Side-chain swaps in an antibody Fv modelled against a DNA ligase BRCT domain

The target was the BRCT domain of DNA ligase from Treponema denticola.

Target sequence: EEGAVLKGLSFCFTGELNTMKRAQAEALVKEKGGTVKSSVVKGLSYLVTNTPDSGSSKNKKAQELGTAIITEEAFLNLIGKV

Starting Fv, with heavy (HC) and light (LC) chains each numbered sequentially: VH: QVQLVQSGAEVKKPGSSVKVSCKASGGSLRKYLISWVRQAPGQGLEWMGWIYLILGITNYAQKFQGRVIITADESSNTAYMELNSLKSEDTAVYYCAKTSLQRKRGIGVLTIGAMDIWGQGTMVTVSS VL: DIVLTQTPLSLPVSLGDQASISCRSSQSLLNSQGDNRLHWYLQKPGQSPKLLIYKASNRASGVPDRFSGSGSGTDFTLKISRVEAEDLGVYFCSQNLKVDDITFGAGTKLELK

Computed backbone of the complex, before any changes:
Amino acid sequence: EEGAVLKGLSFCFTGELNTMKRAQAEALVKEKGGTVKSSVVKGLSYLVTNTPDSGSSKNKKAQELGTAIITEEAFLNLIGKV
Amino acid sequence: QVQLVQSGAEVKKPGSSVKVSCKASGGSLRKYLISWVRQAPGQGLEWMGWIYLILGITNYAQKFQGRVIITADESSNTAYMELNSLKSEDTAVYYCAKTSLQRKRGIGVLTIGAMDIWGQGTMVTVSS
Amino acid sequence: DIVLTQTPLSLPVSLGDQASISCRSSQSLLNSQGDNRLHWYLQKPGQSPKLLIYKASNRASGVPDRFSGSGSGTDFTLKISRVEAEDLGVYFCSQNLKVDDITFGAGTKLELK
Repeated sequence: EEGAVLKGLSFCFTGELNTMKRAQAEALVKEKGGTVKSSVVKGLSYLVTNTPDSGSSKNKKAQELGTAIITEEAFLNLIGKV
Repeated sequence: QVQLVQSGAEVKKPGSSVKVSCKASGGSLRKYLISWVRQAPGQGLEWMGWIYLILGITNYAQKFQGRVIITADESSNTAYMELNSLKSEDTAVYYCAKTSLQRKRGIGVLTIGAMDIWGQGTMVTVSS
Repeated sequence: DIVLTQTPLSLPVSLGDQASISCRSSQSLLNSQGDNRLHWYLQKPGQSPKLLIYKASNRASGVPDRFSGSGSGTDFTLKISRVEAEDLGVYFCSQNLKVDDITFGAGTKLELK
């Protein structure tokens, strides 16, 4: 149950992360029961970026589809328990 | 104040392994990144890798990938560095060092800080 | 790996002198948030390194104001306005731009003439 904290949630990452490699974040999503998408598609739960104001295609697509955009810190809060 | 106390000096034969411990006091290891850095006699500093215990993530310098294993035990508040297949050029002082996460004001961006607290060092001598 | 080149490697001084140490990076250390990911450490004889300056120009807690850091991108400088005996030792610059590529300069030995 603790290992499924992200069950039902899907994530796409764009840009560099500050505390881990992107591949590590993607592995962590899968370990916690979530899924990873390589692009922003309809139904995606979160786009994770530290540059939410950038003109990247993923940011624009997320705005277009109404996908929630969160920072790396917010992503860590979803999975980190203190 | 956080303090890091390392295990004692070791003398090892080539081909063997060493495991150095780094016990934290005055704060939980869980919240920090612990790096391992070594210094051969008369030489500079060489980063080996770090562990971020709360997320279970490690990163290693490419030079040590496949030879170094960094672990931690939350219950004893201790980090460990194991270096395998030792060679004479692995003779060095091995340091653990604590890094805090830093937040850039007003943006909510979390980054890895500098190494602000260092252990006393552990001399590992590899000789035949 | 990002290479850091320190100059000079040895810096003989008299007490009271101003000292200046350079660190040049093989690539820009400015991250997307505008921070220069360059830090300075002092290792006194027989001791562990201690953090002196972080993010190019910020003094760590307890570091005297005679130490200052400056620079951006690829070129960084550490200055000591009046060298005291406790400042002698080896100064290292270090960068942590990427999570898996942390490197140090070769060090600058600050020593008495």

Every structure and outcome described here came from computation, and no affinity was measured.

The first step combined HC p.Ile107Arg + LC p.Leu97Arg, in CDR-H3 and CDR-L3. Neither original residue had a steady hold on the target. Predicted binding was stronger, and the variant became the running best. LC Arg97 formed a salt bridge with target Glu16, and HC Ile54 gained packing against target Lys81, while HC Arg107 found no stable partner. The new charge pair was the likeliest cause, although the swaps were not tested separately.

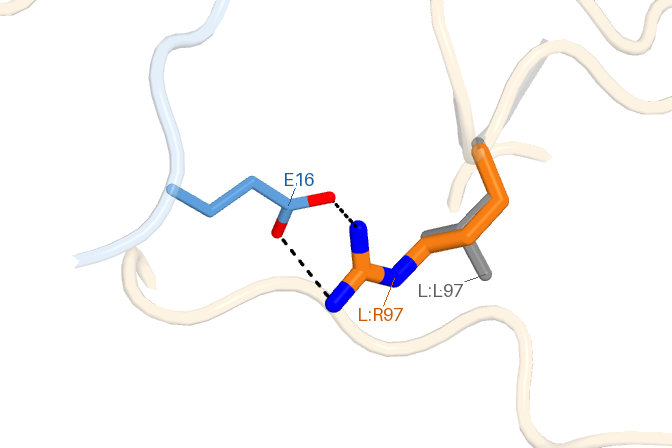
LC p.Leu97Arg beside target Glu16, with the old side chain in gray, the new one in orange and the target in blue. The close-ups each come from a single predicted structure, whose polar contacts are dashed; the discussion ignores those that don't recur across predictions.

Step 2 was LC p.Ser32Leu + LC p.Arg97Asn. Ser32, in CDR-L1, only grazed target Thr51, and Arg97 was paired with target Glu16. The modelled interface deteriorated. Leu32 likewise just brushed Thr51, while the shorter, neutral Asn97 made no lasting contact, so the forfeited salt bridge was the probable cost.

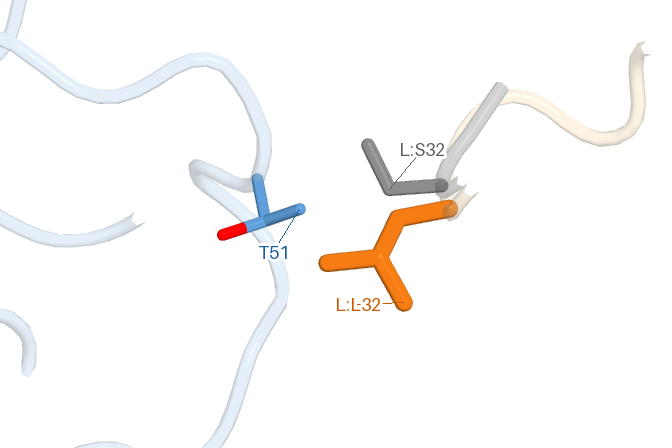
LC p.Ser32Leu near target Thr51.

Step 3 altered CDR-H3 with HC p.Leu101Tyr + HC p.Arg103Lys. Leu101 lay at the fringe of target Thr19, and Arg103 formed a salt bridge with target Glu73. Predicted binding was reduced. Tyr101 packed against target Val82 and Lys103 kept the bridge, but HC Leu110 lost its packing on Thr19. The larger ring may have disturbed the loop, or lysine may have been a poorer partner than arginine.

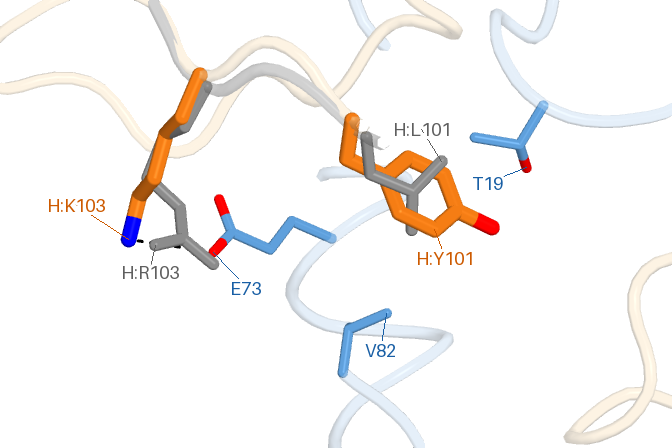
HC p.Leu101Tyr + HC p.Arg103Lys with target Thr19, Glu73 and Val82.

In step 4, HC p.Ile112Val shortened a CDR-H3 side chain that rested on target Thr19. Predicted binding was essentially unchanged, and the swap was not kept. Val112 still packed on Thr19. Among the surrounding shifts, HC Tyr52 gained contact with Thr19, HC Leu110 lost it, and HC Thr111 left target Asn18. Either branched hydrophobic residue appeared adequate here.

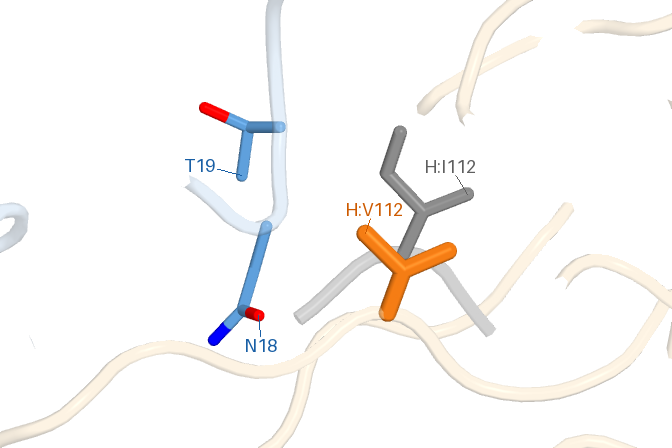
HC p.Ile112Val with target Asn18 and Thr19.

Step 5 paired HC p.Leu55Ala + HC p.Gly108Leu. Leu55, in CDR-H2, packed against target Leu76 and Lys81, whereas Gly108, in CDR-H3, scarcely met target Glu73. The variant was inferior by the score. Ala55 made only glancing contact with target Met20 and Leu28, Leu108 remained marginal, and HC Asn59 lost its hydrogen bond to target Lys21. Alanine was probably too small for this hydrophobic patch, though replacing the flexible glycine could also have mattered.

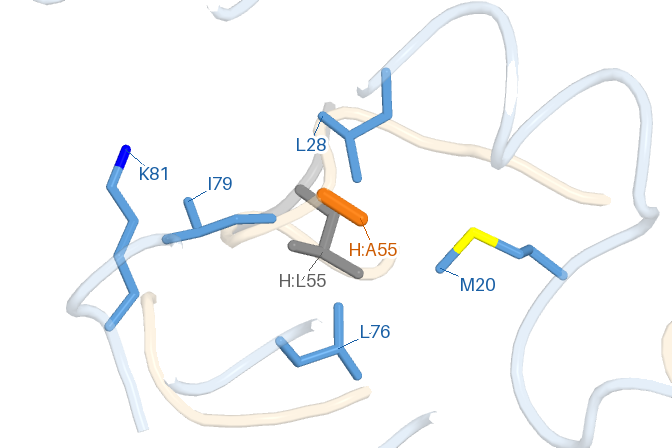
HC p.Leu55Ala among target Met20, Leu28, Leu76, Ile79 and Lys81.

Step 6, HC p.Ile54Phe, replaced a CDR-H2 residue lying against target Lys81. The modelled interface was about as good as before, and the running best stood. Phe54 packed on target Gly80 and Val82 instead, while HC Leu55 lost contact with Lys81. The ring seemed to trade one patch of the target's C-terminus for another.

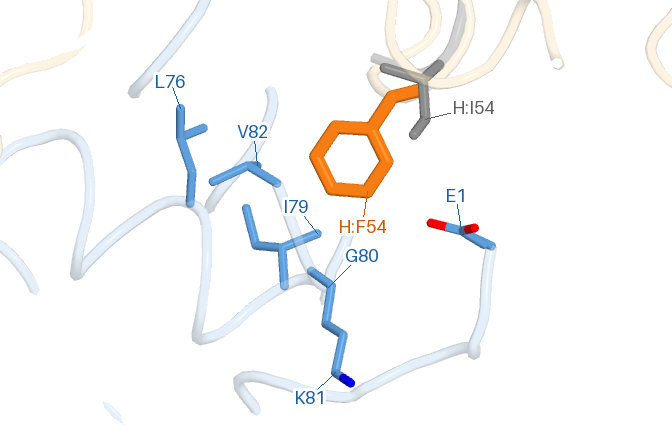
HC p.Ile54Phe beside target Gly80, Lys81 and Val82.

Step 7 introduced HC p.Asn59Ser + HC p.Gly108Asn. Asn59, in CDR-H2, hydrogen-bonded to target Lys21 and Gln24, and Gly108 sat at the edge of target Glu73. Predicted binding was much weaker. The complex could not be placed with confidence, leaving no new contacts to interpret. Serine may have been too short for the bonds made by the amide, but both swaps remained suspects.

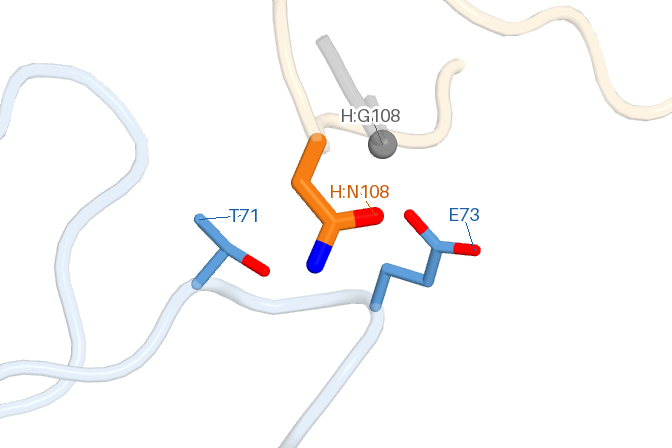
HC p.Gly108Asn near target Thr71 and Glu73.

In step 8, HC p.Thr111Ile changed a CDR-H3 residue packed against target Asn18. Predicted binding hardly moved, and threonine was retained. Ile111 made the same contact, suggesting that the branched shape shared by these residues mattered more than the hydroxyl.

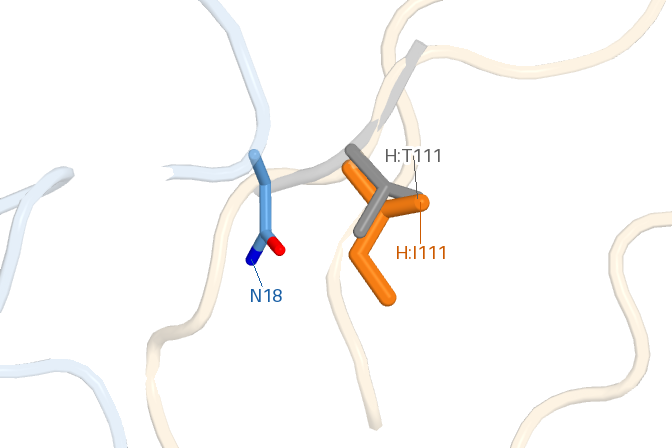
HC p.Thr111Ile against target Asn18.

Step 9 comprised HC p.Val109Lys + LC p.Arg97Ala. Val109, in CDR-H3, lightly touched target Asn18 and Glu73, while Arg97 bridged to target Glu16. The result was weaker predicted binding. Neither new residue held a steady contact, and HC Ile57 and Asn59 lost their interactions with target Gln24 and Lys21, respectively. As in step 2, the decline accompanied removal of Arg97, which supported a role for its salt bridge without isolating it.

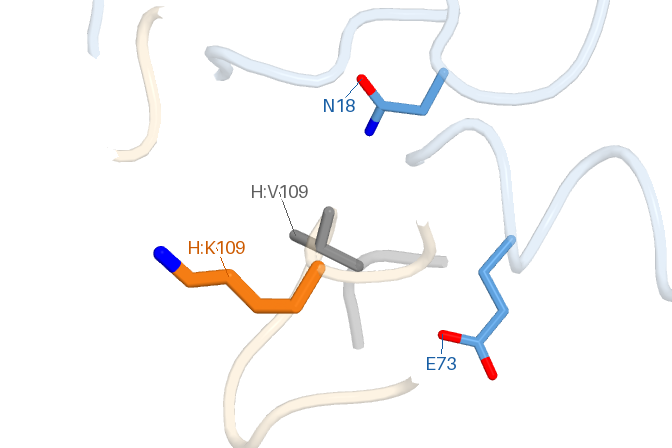
HC p.Val109Lys near target Asn18 and Glu73.

Step 10 joined HC p.Thr58Asn + LC p.Val99Tyr. The backbone of Thr58, in CDR-H2, hydrogen-bonded to target Gln24, and Val99, in CDR-L3, nestled against target Thr19 and Met20. The modelled interface deteriorated sharply, with no reliable binding arrangement emerging. Because asparagine could in principle keep a backbone bond, crowding by the bulky tyrosine was the more plausible explanation.

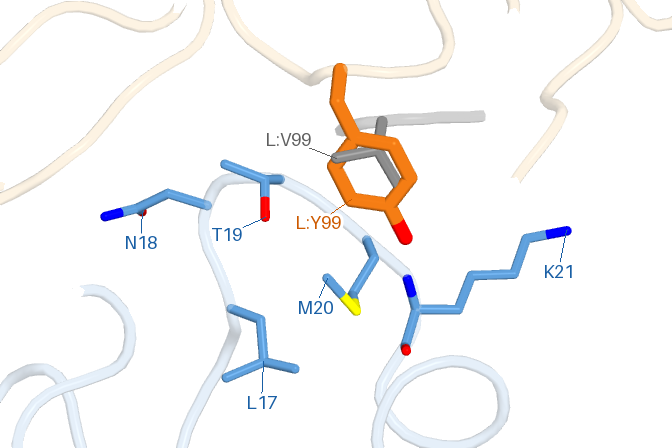
LC p.Val99Tyr beside target Thr19, Met20 and Lys21.

Step 11 tested HC p.Ile54Leu + HC p.Thr111Arg, at residues that packed on target Lys81 and Asn18, respectively. This design was inferior to the running best by the score. Leu54 merely skimmed target Gly80 and Val82, and Arg111 had no steady contact. LC Ser32 and Gln33 gained packing on target Glu16 and Asn50, but this apparently did not make up for the loosened heavy-chain contacts.

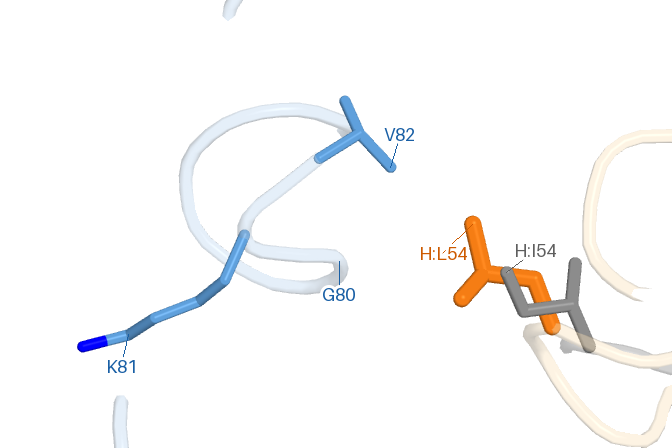
HC p.Ile54Leu near target Gly80, Lys81 and Val82.

Step 12 made LC p.Val99Ser alone, at the residue seated on target Thr19 and Met20. Predicted binding was greatly reduced, and the model gave no trustworthy placement of the Fv. This loss could be assigned to position 99, where a small polar residue presumably failed to replace valine's nonpolar packing. Together with step 10, it suggested a site suited to a compact hydrophobic side chain.

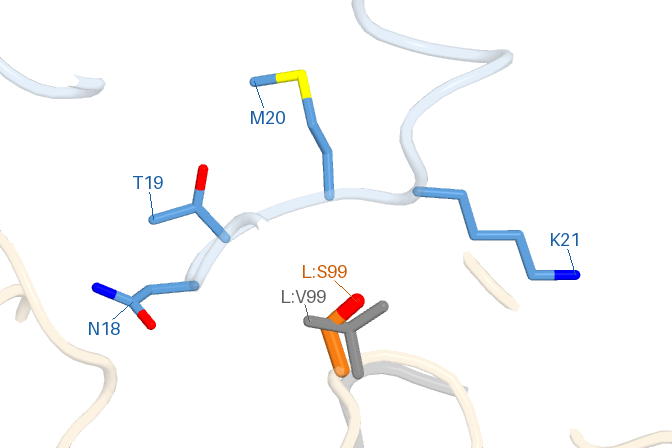
LC p.Val99Ser with target Asn18, Thr19, Met20 and Lys21.

Step 13 brought in HC p.Tyr52Asp + HC p.Val109Asn. Tyr52, in CDR-H2, just reached target Val82, and Val109 grazed target Asn18 and Glu73. The modelled interface improved, making this the running best. Asp52 packed against target Lys81 and formed a salt bridge with it, while Asn109 stayed peripheral. HC Leu55 shifted from target Leu76 to Leu28 and Ile79, and HC Leu101 gained packing on target Thr19, although HC Leu110 lost a backbone hydrogen bond to Asn18. An acid facing Lys81 offered the simplest explanation, but its effect was not isolated.

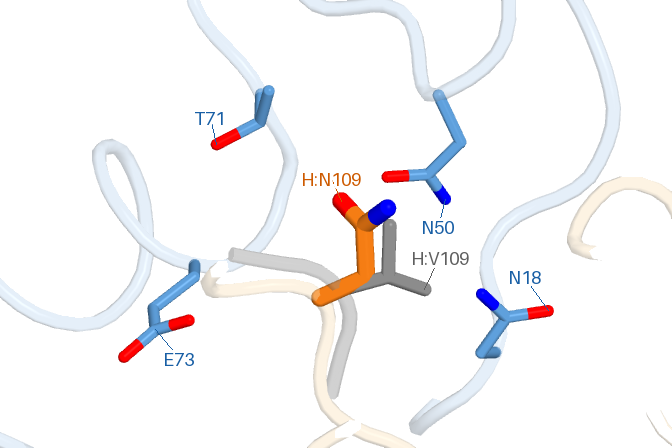
HC p.Val109Asn near target Asn18, Asn50, Thr71 and Glu73.

In step 14, HC p.Ile54Arg placed a positive charge where isoleucine had packed on target Lys81. Predicted binding was weaker. Arg54 made no persistent contact, the salt bridge from HC Asp52 to Lys81 disappeared, and HC Leu55 withdrew from target Leu28 and Ile79, despite some gains elsewhere. Arginine may have repelled the lysine or competed with it for Asp52.

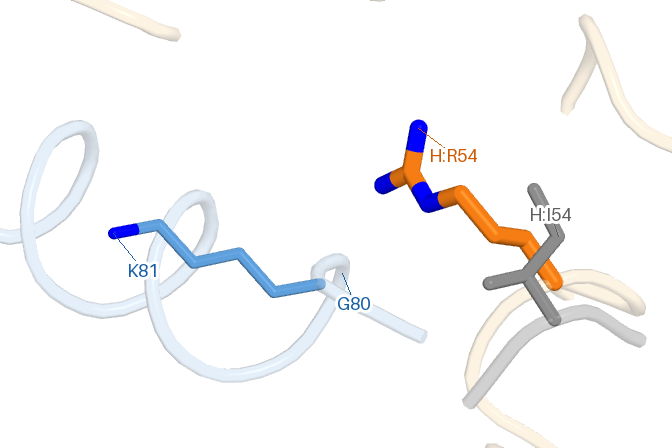
HC p.Ile54Arg near target Gly80 and Lys81.

Step 15 changed adjacent residues with HC p.Ile54Val + HC p.Leu55Tyr. Both packed on target Lys81, and Leu55 also met target Leu28 and Ile79. By the score, the variant was far inferior. Val54 only brushed target Gly80, and HC Leu101 lost contact with Lys81. Yet Tyr55 kept leucine's partners, added target Met20 and Leu76, and hydrogen-bonded to the Lys81 backbone. The contacts did not readily explain so large a decline.

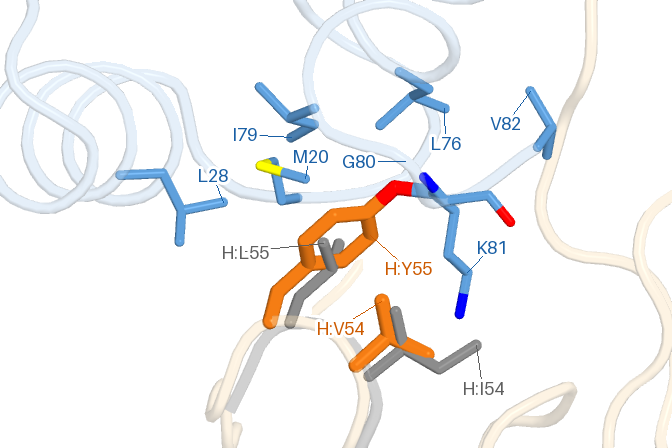
HC p.Ile54Val + HC p.Leu55Tyr with target Met20, Leu28, Leu76, Ile79, Gly80 and Lys81.

Step 16, HC p.Lys104Gly, removed a CDR-H3 side chain that had no steady contact with the target. Predicted binding improved, and the swap was carried into the running best. Gly104 was equally detached, while HC Ile57 gained packing on target Leu28 and HC Leu110 lost it on target Val82. These changes gave no clear explanation, though added backbone freedom or less positive charge in the loop might have helped.

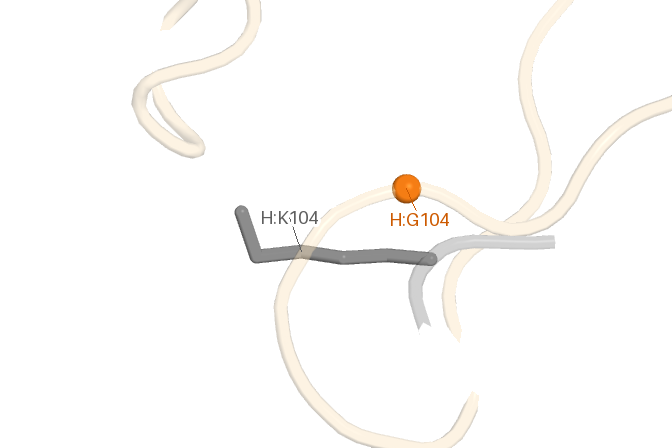
HC p.Lys104Gly, with no target residue near enough to be drawn.

Step 17 was HC p.Lys31Arg, at a CDR-H1 position in slight contact with target Lys81. Predicted binding stayed much the same, so lysine remained. Arg31 was just as marginal, as might be expected of a like-charged replacement at the rim. LC Gln33 gained packing on target Asn50, and HC Ile57 lost it on target Leu28.

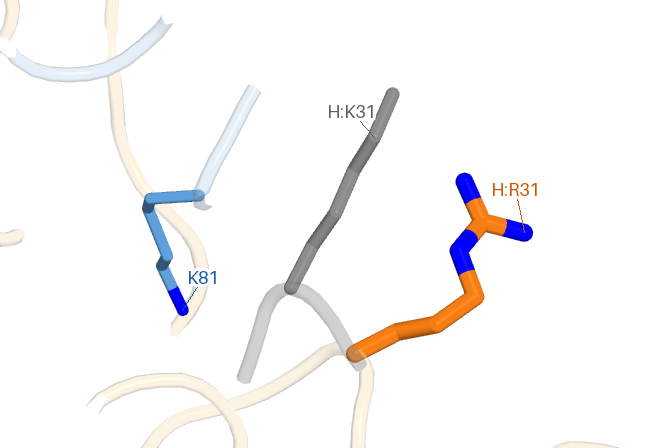
HC p.Lys31Arg near target Lys81.

Step 18 combined HC p.Leu55Phe + HC p.Asn109Leu. Leu55 lay against target Leu28, Ile79 and Lys81, and Asn109 made only faint contact with target Glu73. The modelled interface deteriorated markedly. Phe55 left Leu28 and spread onto target Met20, Leu76 and Val82, while Leu109 packed on target Asn50 and Thr71. However, HC Asp52 lost its packing and salt bridge with Lys81, and HC Ile57 lost Leu28. The ring may have displaced its neighbors, though Leu109 could have contributed.

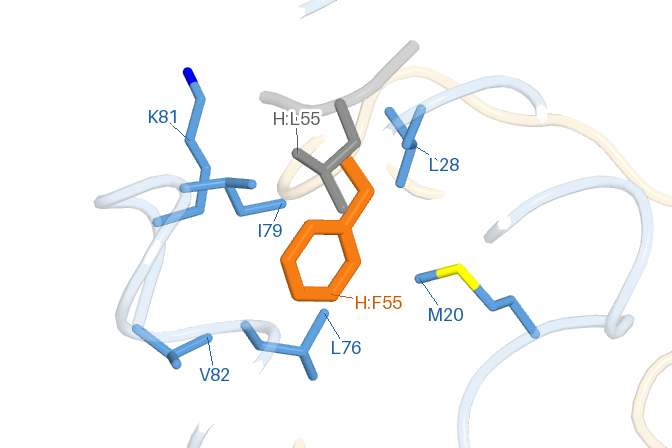
HC p.Leu55Phe among target Met20, Leu28, Leu76, Ile79, Lys81 and Val82.

The best design overall came from step 16 and carried HC p.Tyr52Asp + HC p.Lys104Gly + HC p.Ile107Arg + HC p.Val109Asn + LC p.Leu97Arg. Its predicted binding was far stronger than that of the starting Fv, and its interface was modelled with moderate confidence.

Final sequence: VH: QVQLVQSGAEVKKPGSSVKVSCKASGGSLRKYLISWVRQAPGQGLEWMGWIDLILGITNYAQKFQGRVIITADESSNTAYMELNSLKSEDTAVYYCAKTSLQRGRGRGNLTIGAMDIWGQGTMVTVSS VL: DIVLTQTPLSLPVSLGDQASISCRSSQSLLNSQGDNRLHWYLQKPGQSPKLLIYKASNRASGVPDRFSGSGSGTDFTLKISRVEAEDLGVYFCSQNRKVDDITFGAGTKLELK

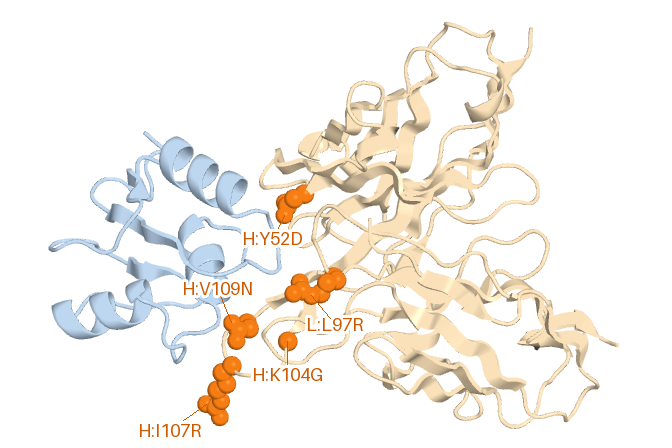
The whole final complex, with the target in pale blue, the binder in pale orange and side chains that differ from the start as orange spheres.

Overall, the predictions favored opposite charges facing the target's charged residues: LC Arg97 at Glu16, HC Asp52 at Lys81, HC Arg103 at Glu73 and LC Asp100 at Lys21, although none was tested alone. They also favored moderately sized hydrophobic residues, most clearly LC Val99 on target Thr19 and Met20, along with HC Leu55 on target Leu28, Ile79 and Lys81, and isoleucine or valine at HC 112 on Thr19. HC Leu101 and Leu110 supplied further packing, and HC Asn59 offered an amide to target Lys21 and Gln24. Threonine or isoleucine suited HC 111, and isoleucine or phenylalanine suited HC 54.

Among single swaps, the predictions favored glycine over lysine at HC 104 and argued against serine at LC 99 and arginine at HC 54. Paired swaps advised caution with alanine or aromatic rings at HC 55, tyrosine at LC 99, and replacement of LC Arg97, HC Asn59 or HC Gly108. Broader contact alone did not ensure stronger predicted binding.